User: What stands out at the site this antibody Fv covers on the (2Fe-2S)-binding protein?

Target: MGNFIKAGKSVEFQDGAMKKVPVKGREILVARVEGNYYAADNRCPHMGGDLSLGKLEGTIVTCPRHSSRFDLKDGKLIRWMKGSGLFYTVGKVLKSPRPLPVCNVKVEGDDVLVEI

Starting Fv: VH: EVQLQESGPSLVKPSQTLSLTCSVTGDDISGKWYSWIRKFPGNKLEYMGYINVSGSADYHPSLKSRISITRDTSKNQHYLQLSSVTTEDTATYYCANLNRQYWGEGTLVTVSA VL: DIVLTQSPATLSVTPGDSVSLSCRASQSVDKFLHWYQQKSHESPRLLIKYASTLHSGIPSRFSGSGSGTDFTLSINSVETEDFGMYFCQQSEDDPYTFGGGTKLEIK

This is the structural model for those sequences.
Amino acid sequence: MGNFIKAGKSVEFQDGAMKKVPVKGREILVARVEGNYYAADNRCPHMGGDLSLGKLEGTIVTCPRHSSRFDLKDGKLIRWMKGSGLFYTVGKVLKSPRPLPVCNVKVEGDDVLVEI
Amino acid sequence: EVQLQESGPSLVKPSQTLSLTCSVTGDDISGKWYSWIRKFPGNKLEYMGYINVSGSADYHPSLKSRISITRDTSKNQHYLQLSSVTTEDTATYYCANLNRQYWGEGTLVTVSA
Amino acid sequence: DIVLTQSPATLSVTPGDSVSLSCRASQSVDKFLHWYQQKSHESPRLLIKYASTLHSGIPSRFSGSGSGTDFTLSINSVETEDFGMYFCQQSEDDPYTFGGGTKLEIK
């Protein structure tokens, strides 16, 4: 059973933006999109890129390191790495594609809470 | 209401550096990525590059040797510099936040002797 | 660079007509294809994002379809305010690229 830990106040999270928040010793990516909050591991499951330095387009985050893409709504893998053909195939063998771990978020008053 | 406004000279001579400012009001540019896009005569659009949340920029490969995109978060402004311009750089220049679809009005820069 | 080829270059129609505009990519862009409208002396305006999602505030007479390399923007019952330029834009790979545009003009 996870606990909901305060990640910050709602005013700290701008719509259309994301930021890295330390929560109980972990790096959590928190994004606000169209009034909804999403949270996930901040480190890209591909090679540990800092997702908070990437691009947020809707709920899709693109990692700045190898352009992995994930949907923050559910962590679904959209693209493991940029490329095709043999290079892409070898990359998949070296590290298996996987989703981005996401966290449940709730808002209590002005507090944004993340379950970890 | 979020507004983006491009400013700078409307006329630049060949071989000089084109310098433009994008001023943003109604939104904090921190934590967001912004782009520069230009439209040539004849209605061709070109994505010039963007500046990410860390302040690092990524540029169109054809412009990489002569373009610089920077920002000053304390002034809430982005900047475009394009060196060694030619008449082929004549265009309307836009700054934009493509995620939120904020666009500046665009500023026409003519490169002419 | 991923090349986006739009056709036709010009489309002449009467208000009330329904039309379709084509965008073809030189390689797959999956669903990372967007449609913009640009009228004279205005900034580009997003109509459709991710191939088929209508952007907030855009009239429902606009719709998009396709994935991979072939995409279509449809306008059901063109209105007089719809005349102008239409561009597709891909965000699959850097640099982002735009198509050459389709001019929608009154017949």

Reply: Target K55, a strand lysine met by both aromatic and acidic antibody side chains, with E57 nearby. Numbering runs sequentially along each chain. Every structure and binding effect here is computed, not measured.

User: Heavy G31, in CDR-H1, grazes target A17 and M18. Is the G31A mutant worth synthesizing for tighter binding?

Reply: Likely yes; predicted binding improves, so it becomes the baseline. The alanine only brushes A17, while heavy K32 trades target Q14 for a hydrogen bond to the D15 backbone. Replacing flexible glycine may steady the loop.

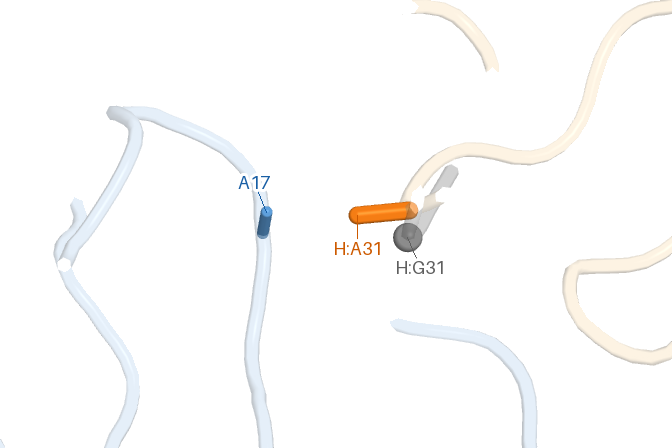
Heavy G31A beside target A17, with the old side chain gray, the new one orange and target residues blue. Only one of the repeated predictions is pictured each time, with dashes for its possible hydrogen bonds; the text goes by what most predictions agree on, which may be fewer bonds.

User: Heavy N99, in CDR-H3, hydrogen-bonds to the target backbone at G16, L56 and G58 and rests against E57. Any benefit from N99S?

Reply: None; it's a predicted liability. Serine keeps G16 and L56 but loses G58 and E57, probably because it is too short to span them all.

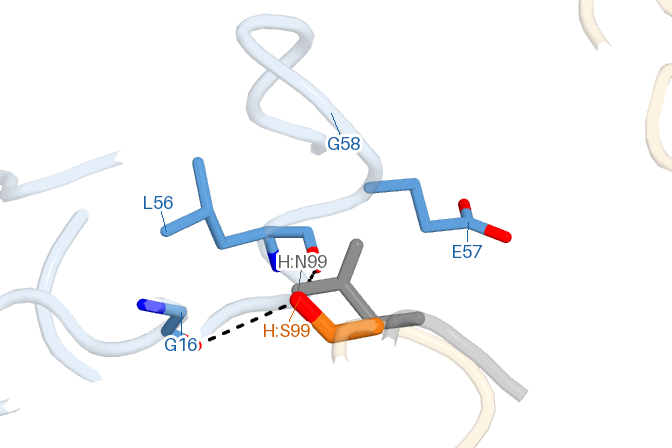
Heavy N99S with target G16, L56, E57 and G58.

User: In CDR-L3, light D93 forms a salt bridge with target K82, and light Y96 hydrogen-bonds to K55 and E57. Is D93E with Y96T an improvement?

Reply: No, it's modelled as a large step backward. Glutamate touches K82 without the salt bridge, threonine makes no lasting contact, and heavy W33 loses E57. Threonine probably lacks the reach, though either substitution could contribute.

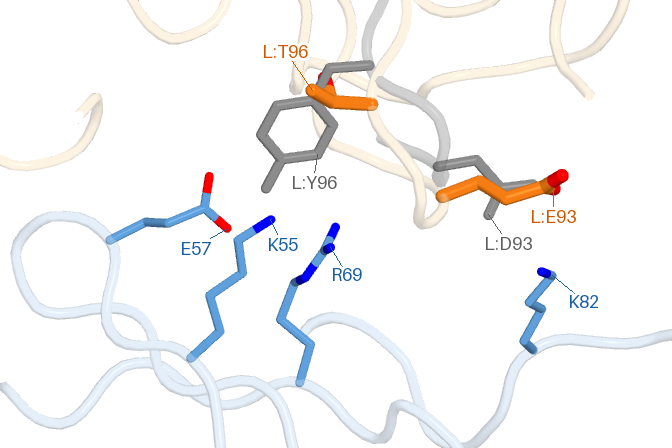
Light D93E and Y96T with target K55, E57, R69 and K82.

User: Light D94 pairs with the charge of target K55, which light Y96 also holds. Would D94Y with Y96F be worth keeping?

Reply: No, predicted binding declines sharply, and the model cannot place the antibody reliably. Removing both the carboxylate and the hydroxyl at 96 plausibly deprives K55 of its polar partners.

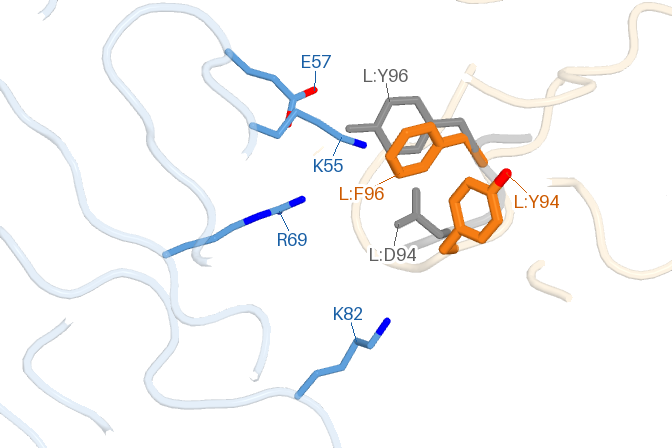
Light D94Y and Y96F laid onto the baseline pose, with target K55, E57, R69 and K82.

User: Light Y50, in CDR-L2, hydrogen-bonds to the target E57 backbone and leans on I60. True or false: light Y50R with Y96D, replacing the tyrosine at K55 and E57, weakens binding.

Reply: True, it is predicted to weaken. Arginine only skims E57 and I60, and aspartate hardly reaches K55. Complementary charges apparently don't make up for the tyrosines' fit.

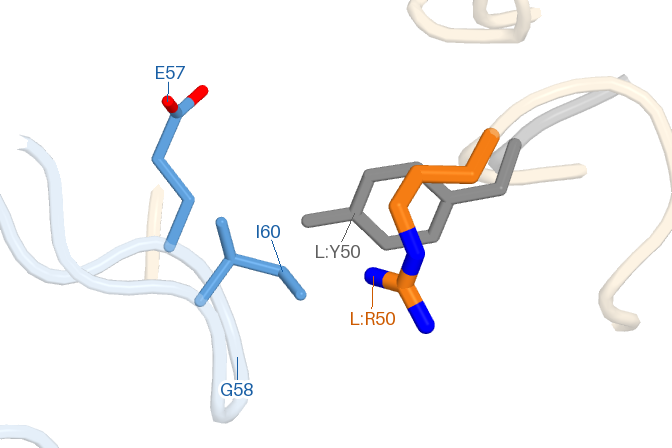
Light Y50R with target E57, G58 and I60.

User: Light F32, in CDR-L1, lies against target I60, R69 and I78. Your call on F32L: keep, cut or indifferent?

Reply: Cut; computed binding worsens. Leucine retains only a faint touch on R69. A broad, flat ring probably covers the isoleucines and arginine better than a branched side chain.

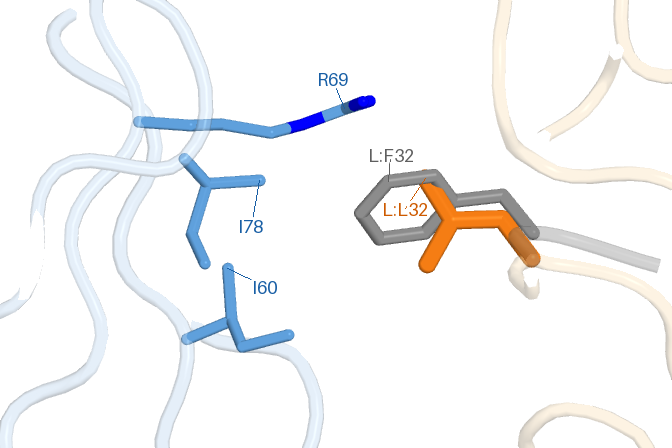
Light F32L with target I60, R69 and I78.

User: Heavy A31 brushes target A17, and heavy N99 links the G16, L56 and G58 backbone. Is A31L with N99A worth making?

Reply: No, it's expected to bind worse. Leucine gains contact with target Q14, but alanine cannot make the amide's hydrogen bonds. That loss is the likelier cause, given N99S, though the pair leaves leucine's own effect unknown.

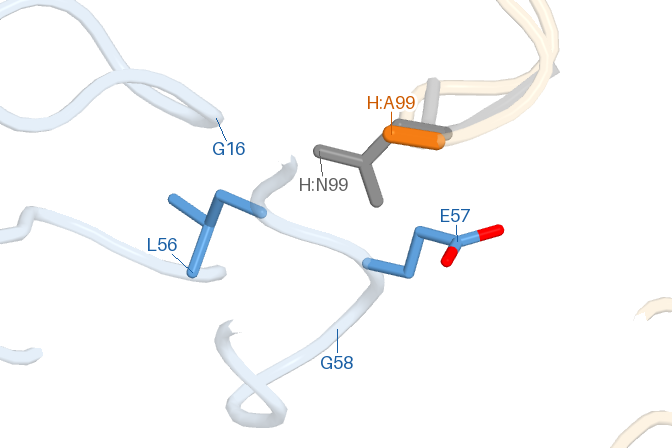
Heavy N99A with target G16, L56, E57 and G58.

User: Heavy Y50, in CDR-H2, sits against target K55, while light Y50 holds E57 and I60. Any benefit from heavy Y50W with light Y50K?

Reply: Yes, a predicted benefit, and both enter the baseline. Tryptophan covers G54 as well as K55, and heavy N52 gains a hydrogen bond to the target L53 backbone. Lysine keeps I60 but loses the E57 bond. The larger ring may enclose K55 better, but neither substitution is isolated.

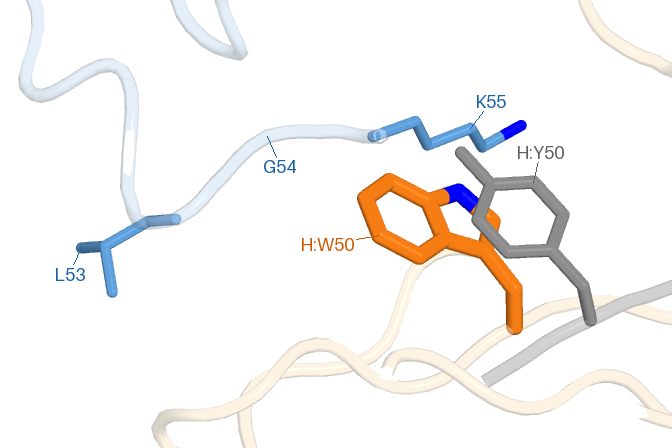
Heavy Y50W with target L53, G54 and K55.

User: Heavy W33, in CDR-H1, presses on target K55 and E57 and hydrogen-bonds to the L56 backbone. Heavy W50 covers G54 and K55. Does heavy W33Y with W50Y improve on the baseline?

Reply: No, it's a major predicted setback, with no trustworthy binding arrangement. Earlier designs dock with tyrosine at heavy 50, so suspicion falls on W33Y, which removes the broad indole and its NH donor.

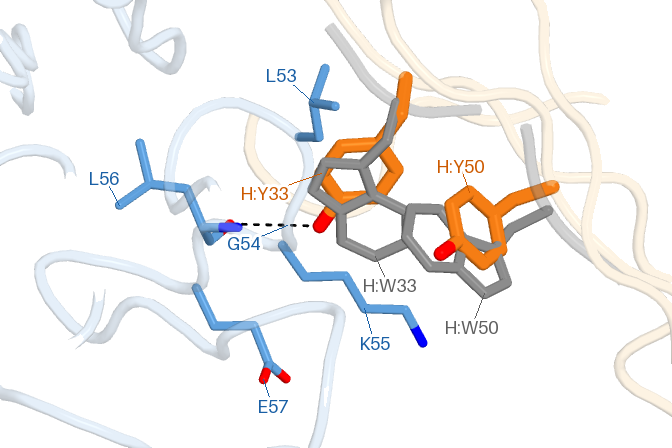
Heavy W33Y and W50Y with target L53, G54, K55, L56 and E57.

User: Heavy K32 hydrogen-bonds to the target D15 backbone and touches G16 and A17. Light E92 forms salt bridges with R69 and R79, and its backbone bonds to R79. Would K32Y with E92Q be worth adopting?

Reply: Yes, modelled binding improves, and both carry forward. Tyrosine keeps lysine's contacts and adds Q14. Glutamine keeps the backbone bond but gives up the salt bridges, and heavy R100 loses its own with D15. Wider ring coverage may outweigh exposed charge pairs, though the credit cannot be divided.

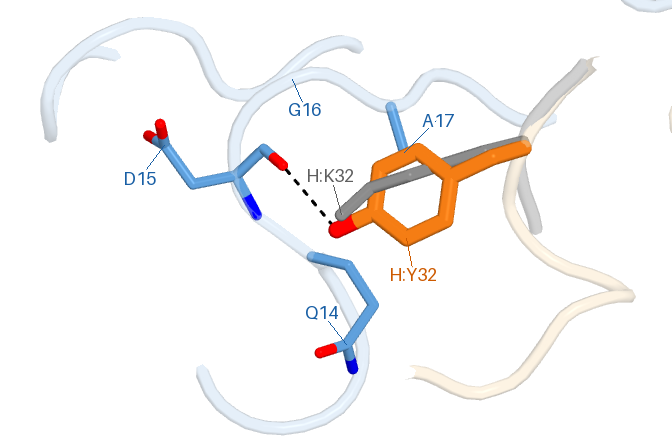
Heavy K32Y with target Q14, D15, G16 and A17.

User: Heavy Y32 now lines target Q14 through A17, and light Y96 still engages K55 and E57. True or false: Y32S with Y96K weakens binding.

Reply: True, and greatly so in the prediction, which yields no dependable docking. Serine likely covers too little of the loop, while lysine would bring a positive charge beside K55.

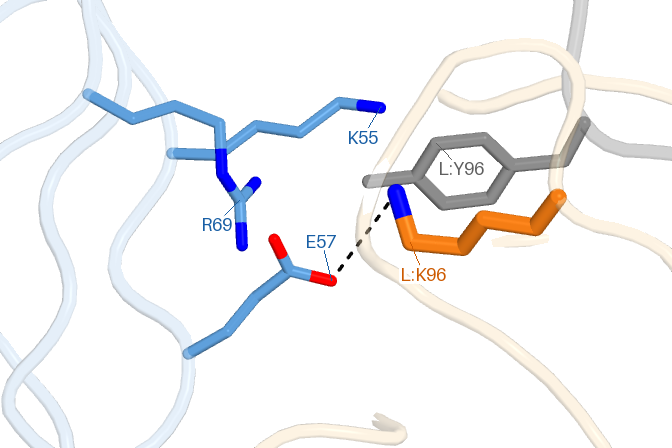
Light Y96K with target K55, E57 and R69.

User: Heavy V53, in CDR-H2, lightly touches target S52 and L53, in a helix. Keep or cut V53L?

Reply: Cut; predicted binding worsens. Leucine adds only a glancing contact with M18. Heavy W33 loses E57, while light S91 and Q92 gain hydrogen bonds to the target, so the contacts don't clearly explain the decline.

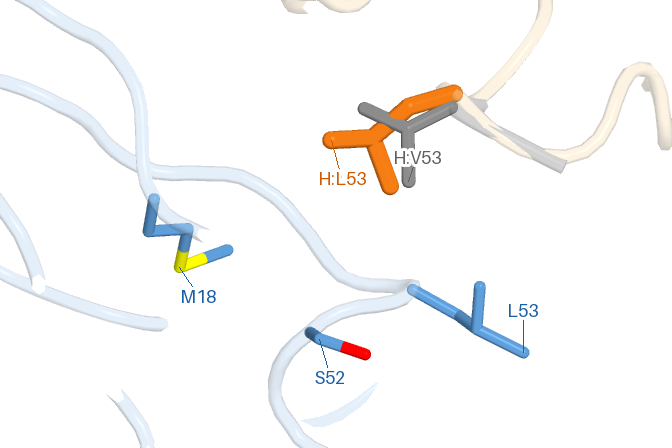
Heavy V53L with target M18, S52 and L53.

User: Heavy W33 holds target K55, L56 and E57, and light F32 covers R69 and I78. Is heavy W33A with light F32V worth synthesizing?

Reply: No, it's expected to bind far worse, and its placement is uncertain. Shrinking both rings probably leaves gaps under both chains, consistent with the earlier mutants at these positions.

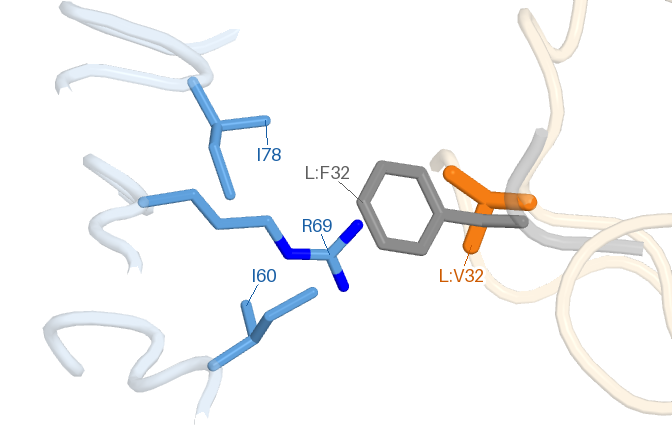
Light F32V laid onto the baseline pose, with target I60, R69 and I78.

User: Light S91 hydrogen-bonds through its backbone to target R69, and heavy W50 spans G54 and K55. Any benefit from heavy W50Y with light S91D?

Reply: None; the model makes it a liability. Tyrosine loses G54. Aspartate keeps the backbone bond but sits near the negative E57. Repulsion and reduced packing may both count, despite new salt bridges elsewhere.

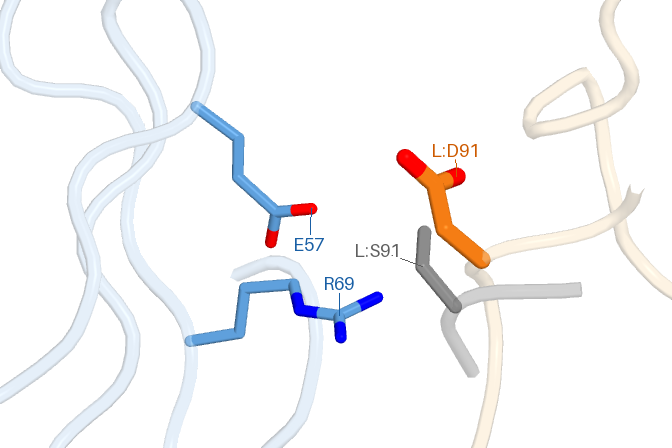
Light S91D with target E57 and R69.

User: Heavy A31 now rests on target Q14. Is A31G an improvement when paired with heavy W50Y, at the G54 and K55 contact?

Reply: No, it's a predicted step backward. Glycine only grazes Q14 and A17, tyrosine again loses G54, and heavy N52 loses its L53 bond. Both substitutions undo parts of earlier gains, and either could be responsible.

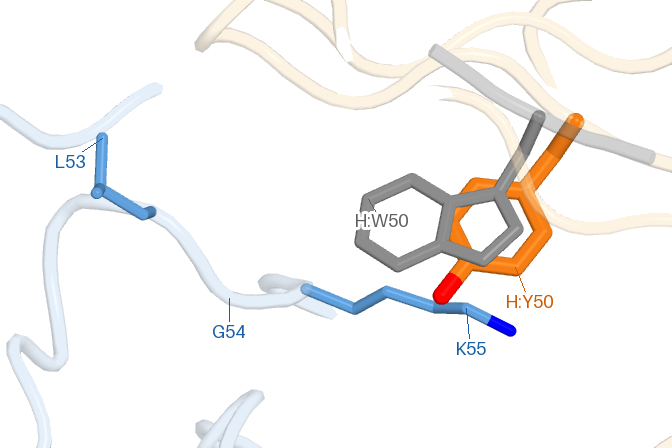
Heavy W50Y with target L53, G54 and K55.

User: Which design comes out best overall?

Reply: The one carrying heavy G31A, K32Y and Y50W with light Y50K and E92Q. It is predicted to bind far better than the start, with a confidently modelled interface.

Final Fv: VH: EVQLQESGPSLVKPSQTLSLTCSVTGDDISAYWYSWIRKFPGNKLEYMGWINVSGSADYHPSLKSRISITRDTSKNQHYLQLSSVTTEDTATYYCANLNRQYWGEGTLVTVSA VL: DIVLTQSPATLSVTPGDSVSLSCRASQSVDKFLHWYQQKSHESPRLLIKKASTLHSGIPSRFSGSGSGTDFTLSINSVETEDFGMYFCQQSQDDPYTFGGGTKLEIK

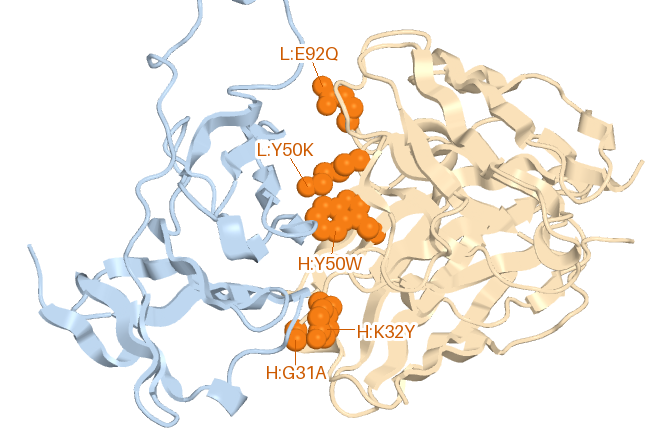
The whole final complex, target pale blue and binder pale orange, with side chains that differ from the start as orange spheres.

User: What does this target want from a binder?

Reply: The predictions favor aromatic and polar partners around target K55 and E57: tryptophans at heavy 33 and 50, tyrosine at light 96 and aspartate at light 94. They also favor heavy N99, whose amide reaches the target backbone, and light F32 over R69 and I78. Along the Q14 to A17 stretch, they prefer heavy A31 and Y32. Several of these preferences rest on paired substitutions, so individual contributions remain uncertain.

They disfavor shrinking those rings, shortening heavy N99, enlarging heavy V53 to leucine, and placing like charges beside K55 or E57. The salt bridges to R69 and R79 appear dispensable, since the best design does without them.